User: The target is an antibiotic biosynthesis monooxygenase from Alphaproteobacteria: MLIIAGHFKVPPTRRQAFVDAHADLVERARAYPGCLDLSISEDPFDQSRVNMVELWESEAVLNAWRKISNPPKTGIELQDEHVQKHLISHSGPPF

The starting design is a 76-residue minibinder: SPIFARIQIALYDFYAARGRTEEARAKLDAVLAAVADERMQIRFAGAGSEELAQRILKRLDRERDEARRGLKKLAQ

The predicted pose of the binder on its target:
């Protein structure tokens, strides 16, 4: 199991367009077998910030998905990017 | 692609040398847009291997930094 999480920064005036352009990617990913979750969302505190999280059953599932993911081309500048992959040995209820 | 960015930066140099500031800026903006799009492609679709992805990301960082330096020069 793995988590990919972090954020991007884009011009504040282009942020909604950036998030909206990824709606199809998010919908298709959430329907893909072995995608546990995927979200791309505006941060309510920093107007340039877009938050992202992906949860995948395995690296093999993620690699198969990436071959067909077809991400959008937005033409929107990335001012910053901080995204990491975390390999996890256990997941379960938070309690 | 590396070829696209090289061409746009060459056109930026050409226009900037002739005082054609808006045309020069447009070429650097095109580099920044292409870099951002290619970075997002790597982010969500990968590049076939982690090693190739890292090499591409390093190139994109250099292209972005060069375009940003050019934009700063034009704004002076």
């Amino acid at each position: 199991m793995l988590i990919i999480a972090g954020h991007f920064k884009v011009p504040p005036t282009r942020r909604q367009a950036f998030v909206d352009a990824h709606a199809d990617l998010v919908e298709r990913a959430r329907a893909y077998p072995g995608c546990l979750d995927l979200s791309i969302s505006e941060d309510p505190f920093d107007q340039s910030r877009v938050n992202m999280v992906e949860l995948w059953e395995s690296e093999a599932v993620l690699n198969a998905w990436r071959k067909i993911s077809n991400p959008p081309k937005t033409g929107i500048e990335l001012q910053d990017e901080h995204v990491q992959k975390h390999l996890i040995s256990h997941s379960g209820p938070p309690f | 692609s590396p070829i696209f960015a090289r061409i746009q930066i060459a056109l930026y140099d050409f226009y900037a040398a002739r005082g054609r500031t808006e045309e020069a800026r447009a070429k650097l903006d095109a580099v920044l847009a292409a870099v951002a799009d290619e970075r997002m492609q790597i982010r969500f679709a990968g590049a076939g291997s982690e090693e190739l992805a890292q090499r591409i990301l390093k190139r994109l960082d250099r292209e972005r930094d060069e375009a940003r330096r050019g934009l700063k020069k034009l704004a002076q």

Where do they meet?

Expert: Binder helix 2 sets M40 and F44 against a largely hydrophobic patch that includes target F8, F18, L25 and M52. It also follows the target loop from S69 to L78, which helix 3 reaches too. All structures and changes in binding here come from computation, not measurement.

User: What does the swap R43->Q do?

Expert: It is predicted to stabilize the complex, making this design the running best. On helix 2, the shorter, neutral glutamine stays against target F8 and trades V83 for M52, perhaps suiting these nonpolar surroundings better than a charge. Binder E50 also gains a salt bridge to target K85.

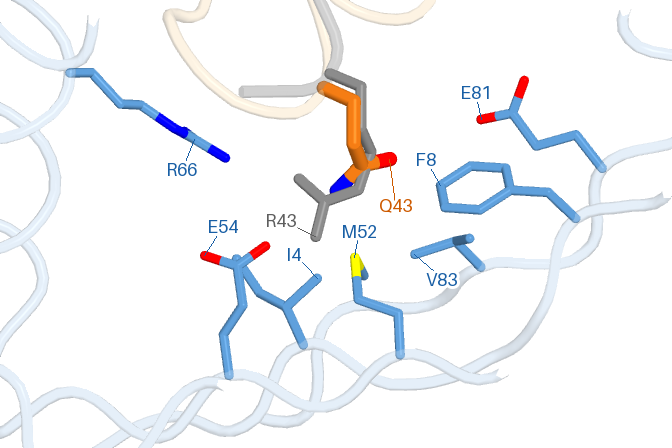
R43->Q near target F8, M52 and V83, with the old side chain gray, the new one orange and target residues blue. The close-ups each come from a single predicted structure, whose polar contacts are dashed; the text counts only contacts that most of the models share.

User: And R39->D + M40->D + A45->L + E50->I?

Expert: This design ranks far worse, with no reliable placement on the target. Likely costs include losing salt bridges to target E81 and K85 and putting a charge where methionine met target F8, F18 and L78.

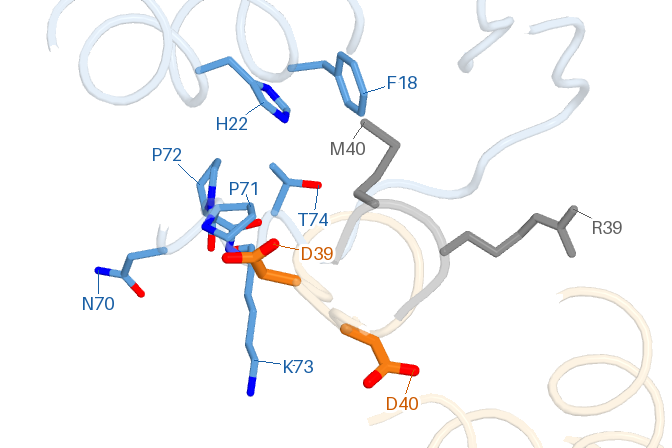
M40->D and R39->D, overlaid on the earlier pose, near target F18, H22 and P71.

User: How about A36->D + E50->M?

Expert: The pair is predicted to destabilize the complex. Aspartate keeps alanine's contacts with target E77 and L78 and adds a hydrogen bond to the L78 backbone, but may be repelled by E77. On helix 3, methionine gives up the bridge to target K85.

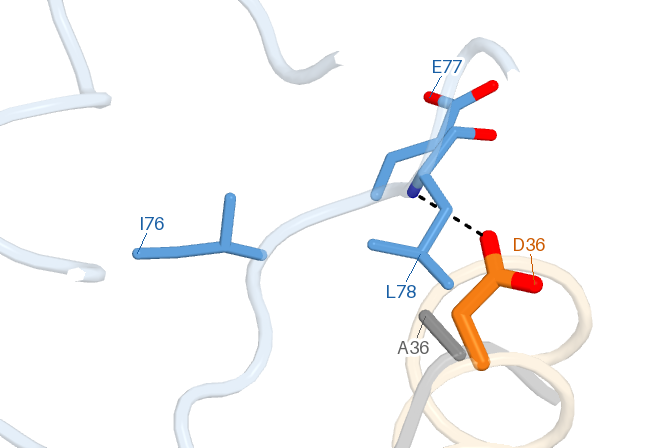
A36->D beside target I76, E77 and L78.

User: What happens with Q43->V + F44->W?

Expert: The ranking is about level, so the running best stands. Tryptophan occupies much the same patch and hydrogen-bonds to target H22, while valine keeps target F8 but loses M52. Gains and losses may cancel.

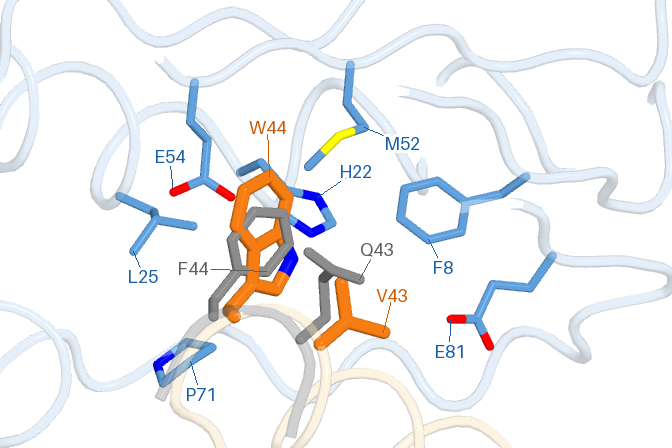
F44->W and Q43->V among target F8, H22, L25 and M52.

User: And M40->T + F44->K?

Expert: It ranks far worse, and no dependable pose emerges. Both large hydrophobic side chains give way to polar or charged ones, probably leaving the target's nonpolar patch without a partner.

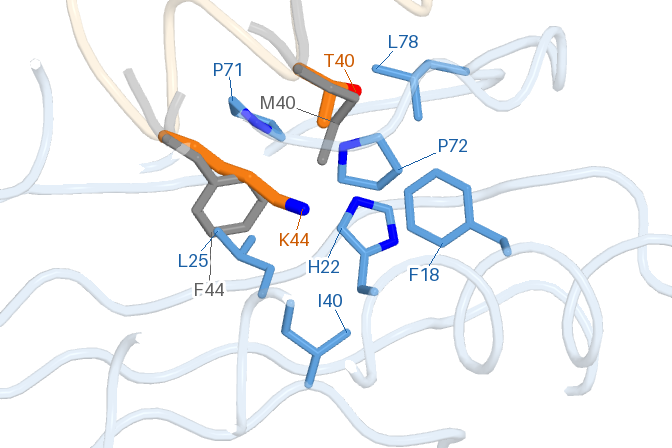
F44->K and M40->T, superimposed on the earlier pose, near target F18, L25 and I40.

User: What about R39->K + M40->Q + Q43->R + I56->E?

Expert: These swaps are predicted to destabilize the complex greatly. Binder K39 loses the salt bridge to target E81, which binder R43 takes up while leaving target F8 and M52. Binder Q40 hydrogen-bonds to target H22 but loses F8 and L78. Position 56 makes no lasting contact either way. The new polar contacts seem a poor exchange for hydrophobic packing.

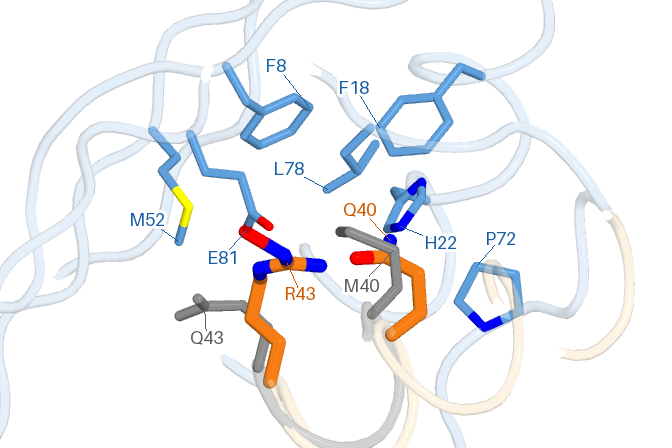
Q43->R and M40->Q with target F8, F18, H22 and E81.

User: How does M40->F fare?

Expert: It ranks worse. The ring meets the same target residues, F8, F18 and L78, while binder F44 exchanges target E54 for F8. The contacts offer no clear cause, though flexible methionine may fit more easily.

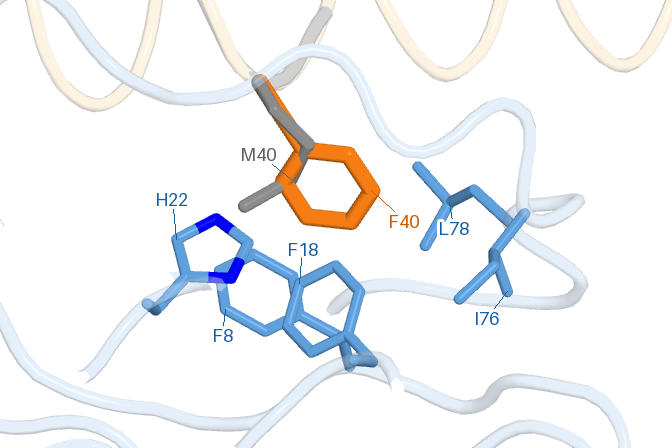
M40->F beside target F8, F18 and L78.

User: And L32->Y + D37->Y?

Expert: The prediction is a less stable complex. Binder D37 hydrogen-bonds to the backbone of target T74 and G75, whereas tyrosine only grazes the loop. Earlier on helix 2, position 32 moves from target E77 to Q79 and D80. Losing the backbone bonds plausibly outweighs those new contacts.

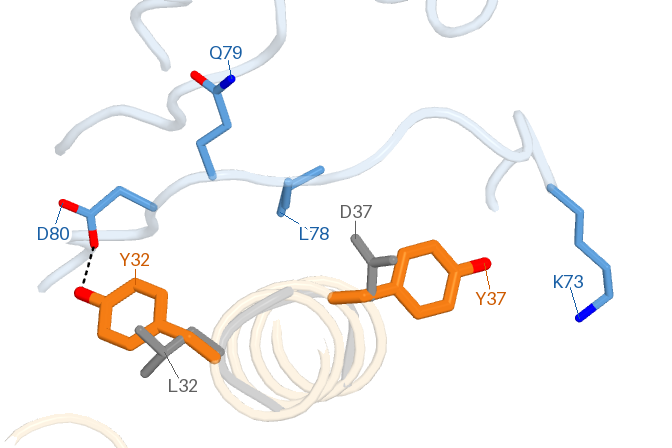
D37->Y and L32->Y near target K73, Q79 and D80, with the old binder overlaid on the new pose.

User: What does E50->M do alone?

Expert: It leaves the ranking essentially unchanged and is not kept. The lost bridge to target K85 therefore looks dispensable, which points to A36->D as the liability in the earlier pair.

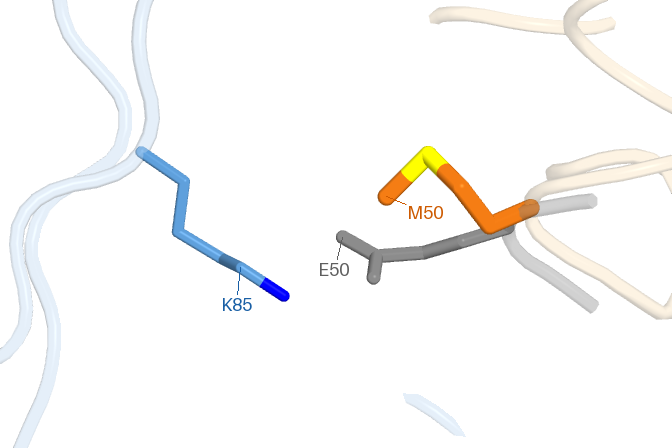
E50->M with target K85.

User: How about A36->K + D37->Y + Q43->N + F44->Y?

Expert: This design ranks far worse and cannot be placed with confidence. It alters the residues facing both the target loop and the hydrophobic patch, so no single swap can be blamed.

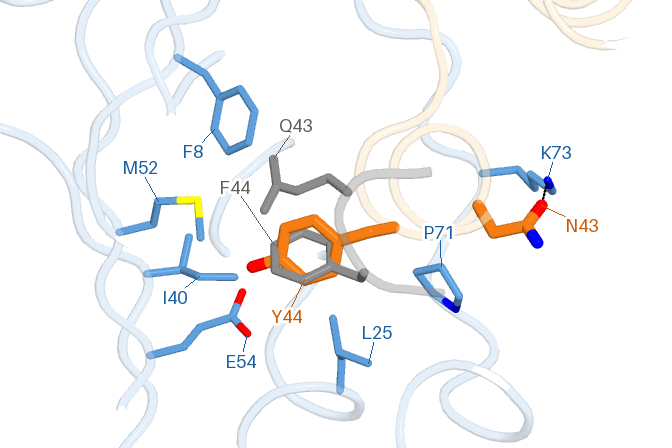
F44->Y and Q43->N near target F8, L25 and M52.

User: And A36->G + D37->N?

Expert: Together they rank better and become the running best. Asparagine preserves the bonds to the backbone of target T74 and G75 without a charge, while glycine only brushes target I76 and L78. On helix 3, R64 gains a hydrogen bond to the target L78 backbone, and R68 meets target Q79. Less bulk and less negative charge may let this acidic stretch settle closer.

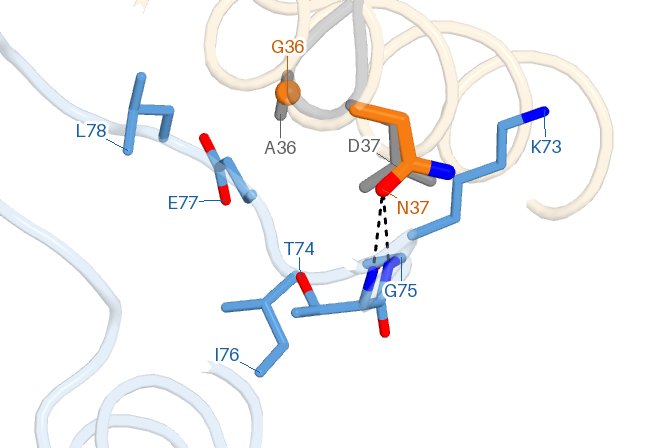
D37->N and A36->G along target K73 to L78.

User: What comes of Q41->E + R64->D?

Expert: They are predicted to destabilize the complex. Position 41 still rests on target P71, but position 64 loses its bond to the target L78 backbone and its salt bridge to E81. Added negative charge probably suits this acidic region poorly.

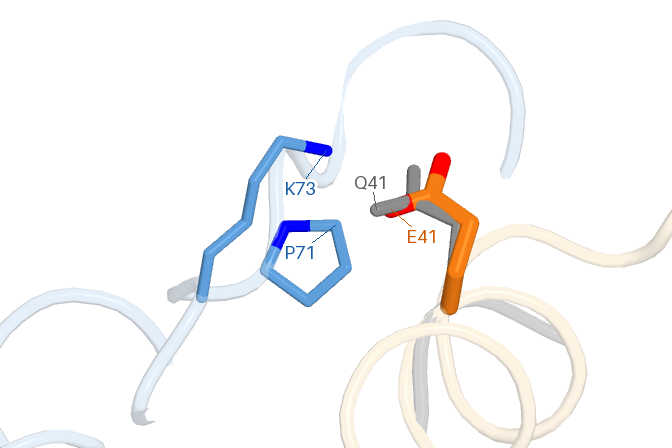
Q41->E beside target P71 and K73.

User: And R6->E + A34->S + I56->K + R68->N?

Expert: This design ranks better, and all four swaps pass into the running best. The first three positions have no persistent target contact before or after. Binder N68 keeps a bond to the target Q79 backbone but loses the bridge to E77, and binder L32 gains a backbone-to-backbone hydrogen bond with target L78. That bond may help, but other contacts disappear and binder D29 nears the like-charged target E77, so the gain is not fully explained.

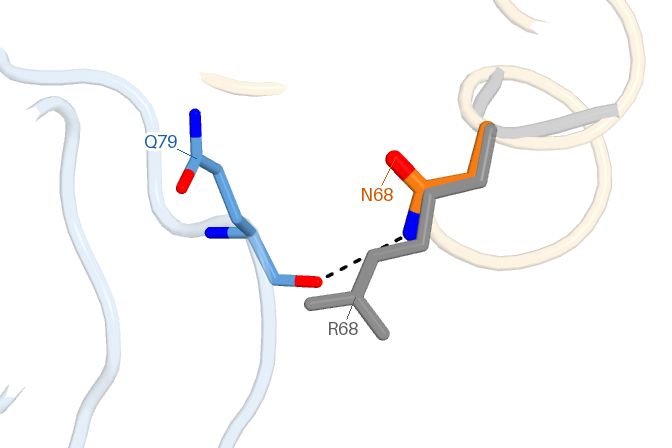
R68->N by target Q79, with the old binder overlaid on the new pose.

User: What about A33->R?

Expert: Predicted stability is about the same, so alanine stays. Arginine adds contact with target I76 and a salt bridge to E77, perhaps too little to repay immobilizing a long, well-hydrated side chain.

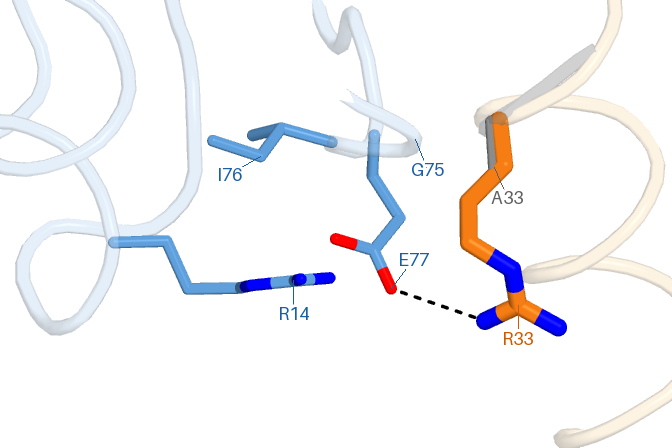
A33->R near target G75, I76 and E77.

User: How does Q41->H + A45->G do?

Expert: It ranks far worse. Histidine retains glutamine's contacts with target P71 and K73, but glycine hardly reaches the proline, and the binder shifts. Losing alanine's methyl group could remove support and loosen helix 2, though the swaps are not tested separately.

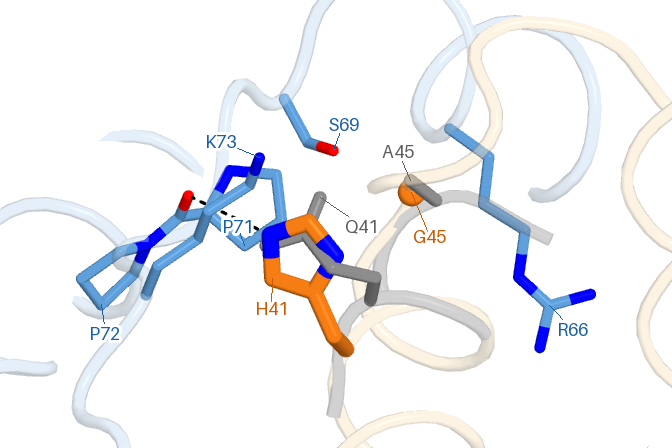
Q41->H and A45->G near target S69, P71 and K73.

User: And A33->I + Q41->S + Q43->R + N68->R?

Expert: A large destabilization is predicted. Serine loses the hydrogen bond to the target P71 backbone, and binder R43 leaves target F8, M52 and E54 for E81 and V83. Isoleucine keeps only target G75, while position 68 still bonds to target Q79. The losses at 41 and 43 are plausible causes.

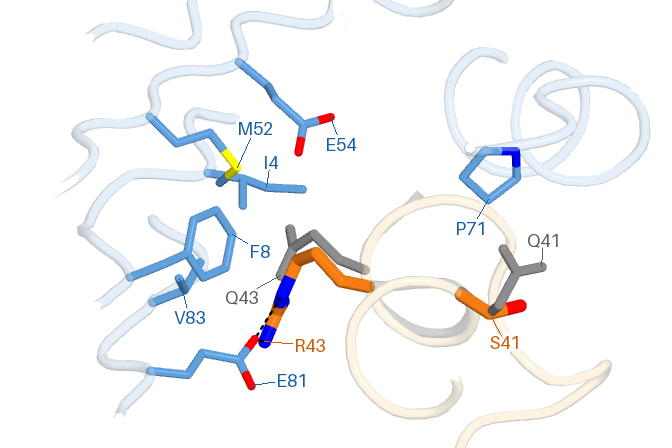
Q43->R and Q41->S with target F8, M52, P71 and E81.

User: What does R64->K do?

Expert: It ranks worse. Lysine hydrogen-bonds to the backbone of target L78 and Q79, but binder L32 loses its own backbone bond to that leucine, and binder Q41 leaves target K73. Even a charge-preserving swap may disturb how the loop sits.

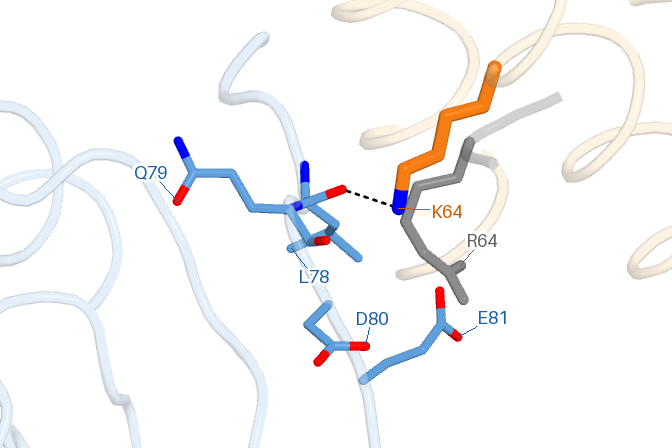
R64->K beside target L78 and Q79.

User: Which design is best overall?

Expert: The one carrying R6->E + A34->S + A36->G + D37->N + R43->Q + I56->K + R68->N. It ranks far better than the start and has a confidently predicted interface.

Its sequence is: SPIFAEIQIALYDFYAARGRTEEARAKLDAVLASVGNERMQIQFAGAGSEELAQRKLKRLDRERDEANRGLKKLAQ

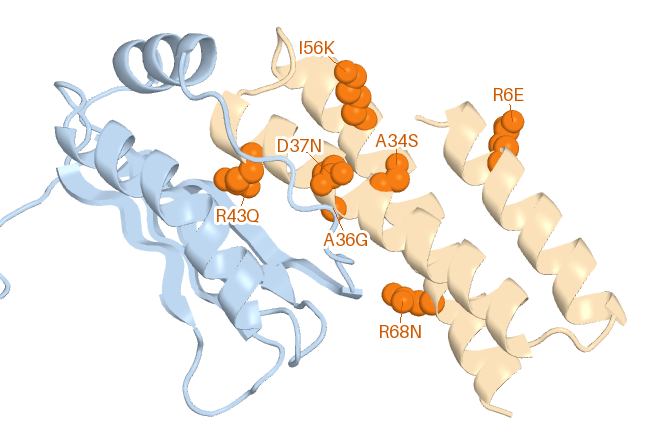
The final complex, with the target pale blue, the binder pale orange and side chains that differ from the start as orange spheres.

User: What does this target want from a binder?

Expert: The predictions favor a helix that covers the hydrophobic patch with flexible M40 and aromatic F44, beside a neutral Q43 that meets target F8 and M52 and hydrogen-bonds to E54. Tryptophan at 44 appears tolerated, at least alongside V43.

Along the target loop and just beyond it, they favor small residues at binder positions 36 and 45, and hydrogen bonds to the target backbone from binder N37, Q41, N68 and the L32 main chain. Binder R39 pairs with target E81, and arginine is preferred to lysine at 64.

They disfavor phenylalanine at 40, arginine at 43 and probably aspartate at 36. Combined swaps also argue, less directly, against polar residues at 40, lysine at 44, tyrosine at 37 and glycine at 45. Salt bridges to target K85 or E77 bring little predicted benefit, so hydrophobic fit and backbone hydrogen bonds deserve priority.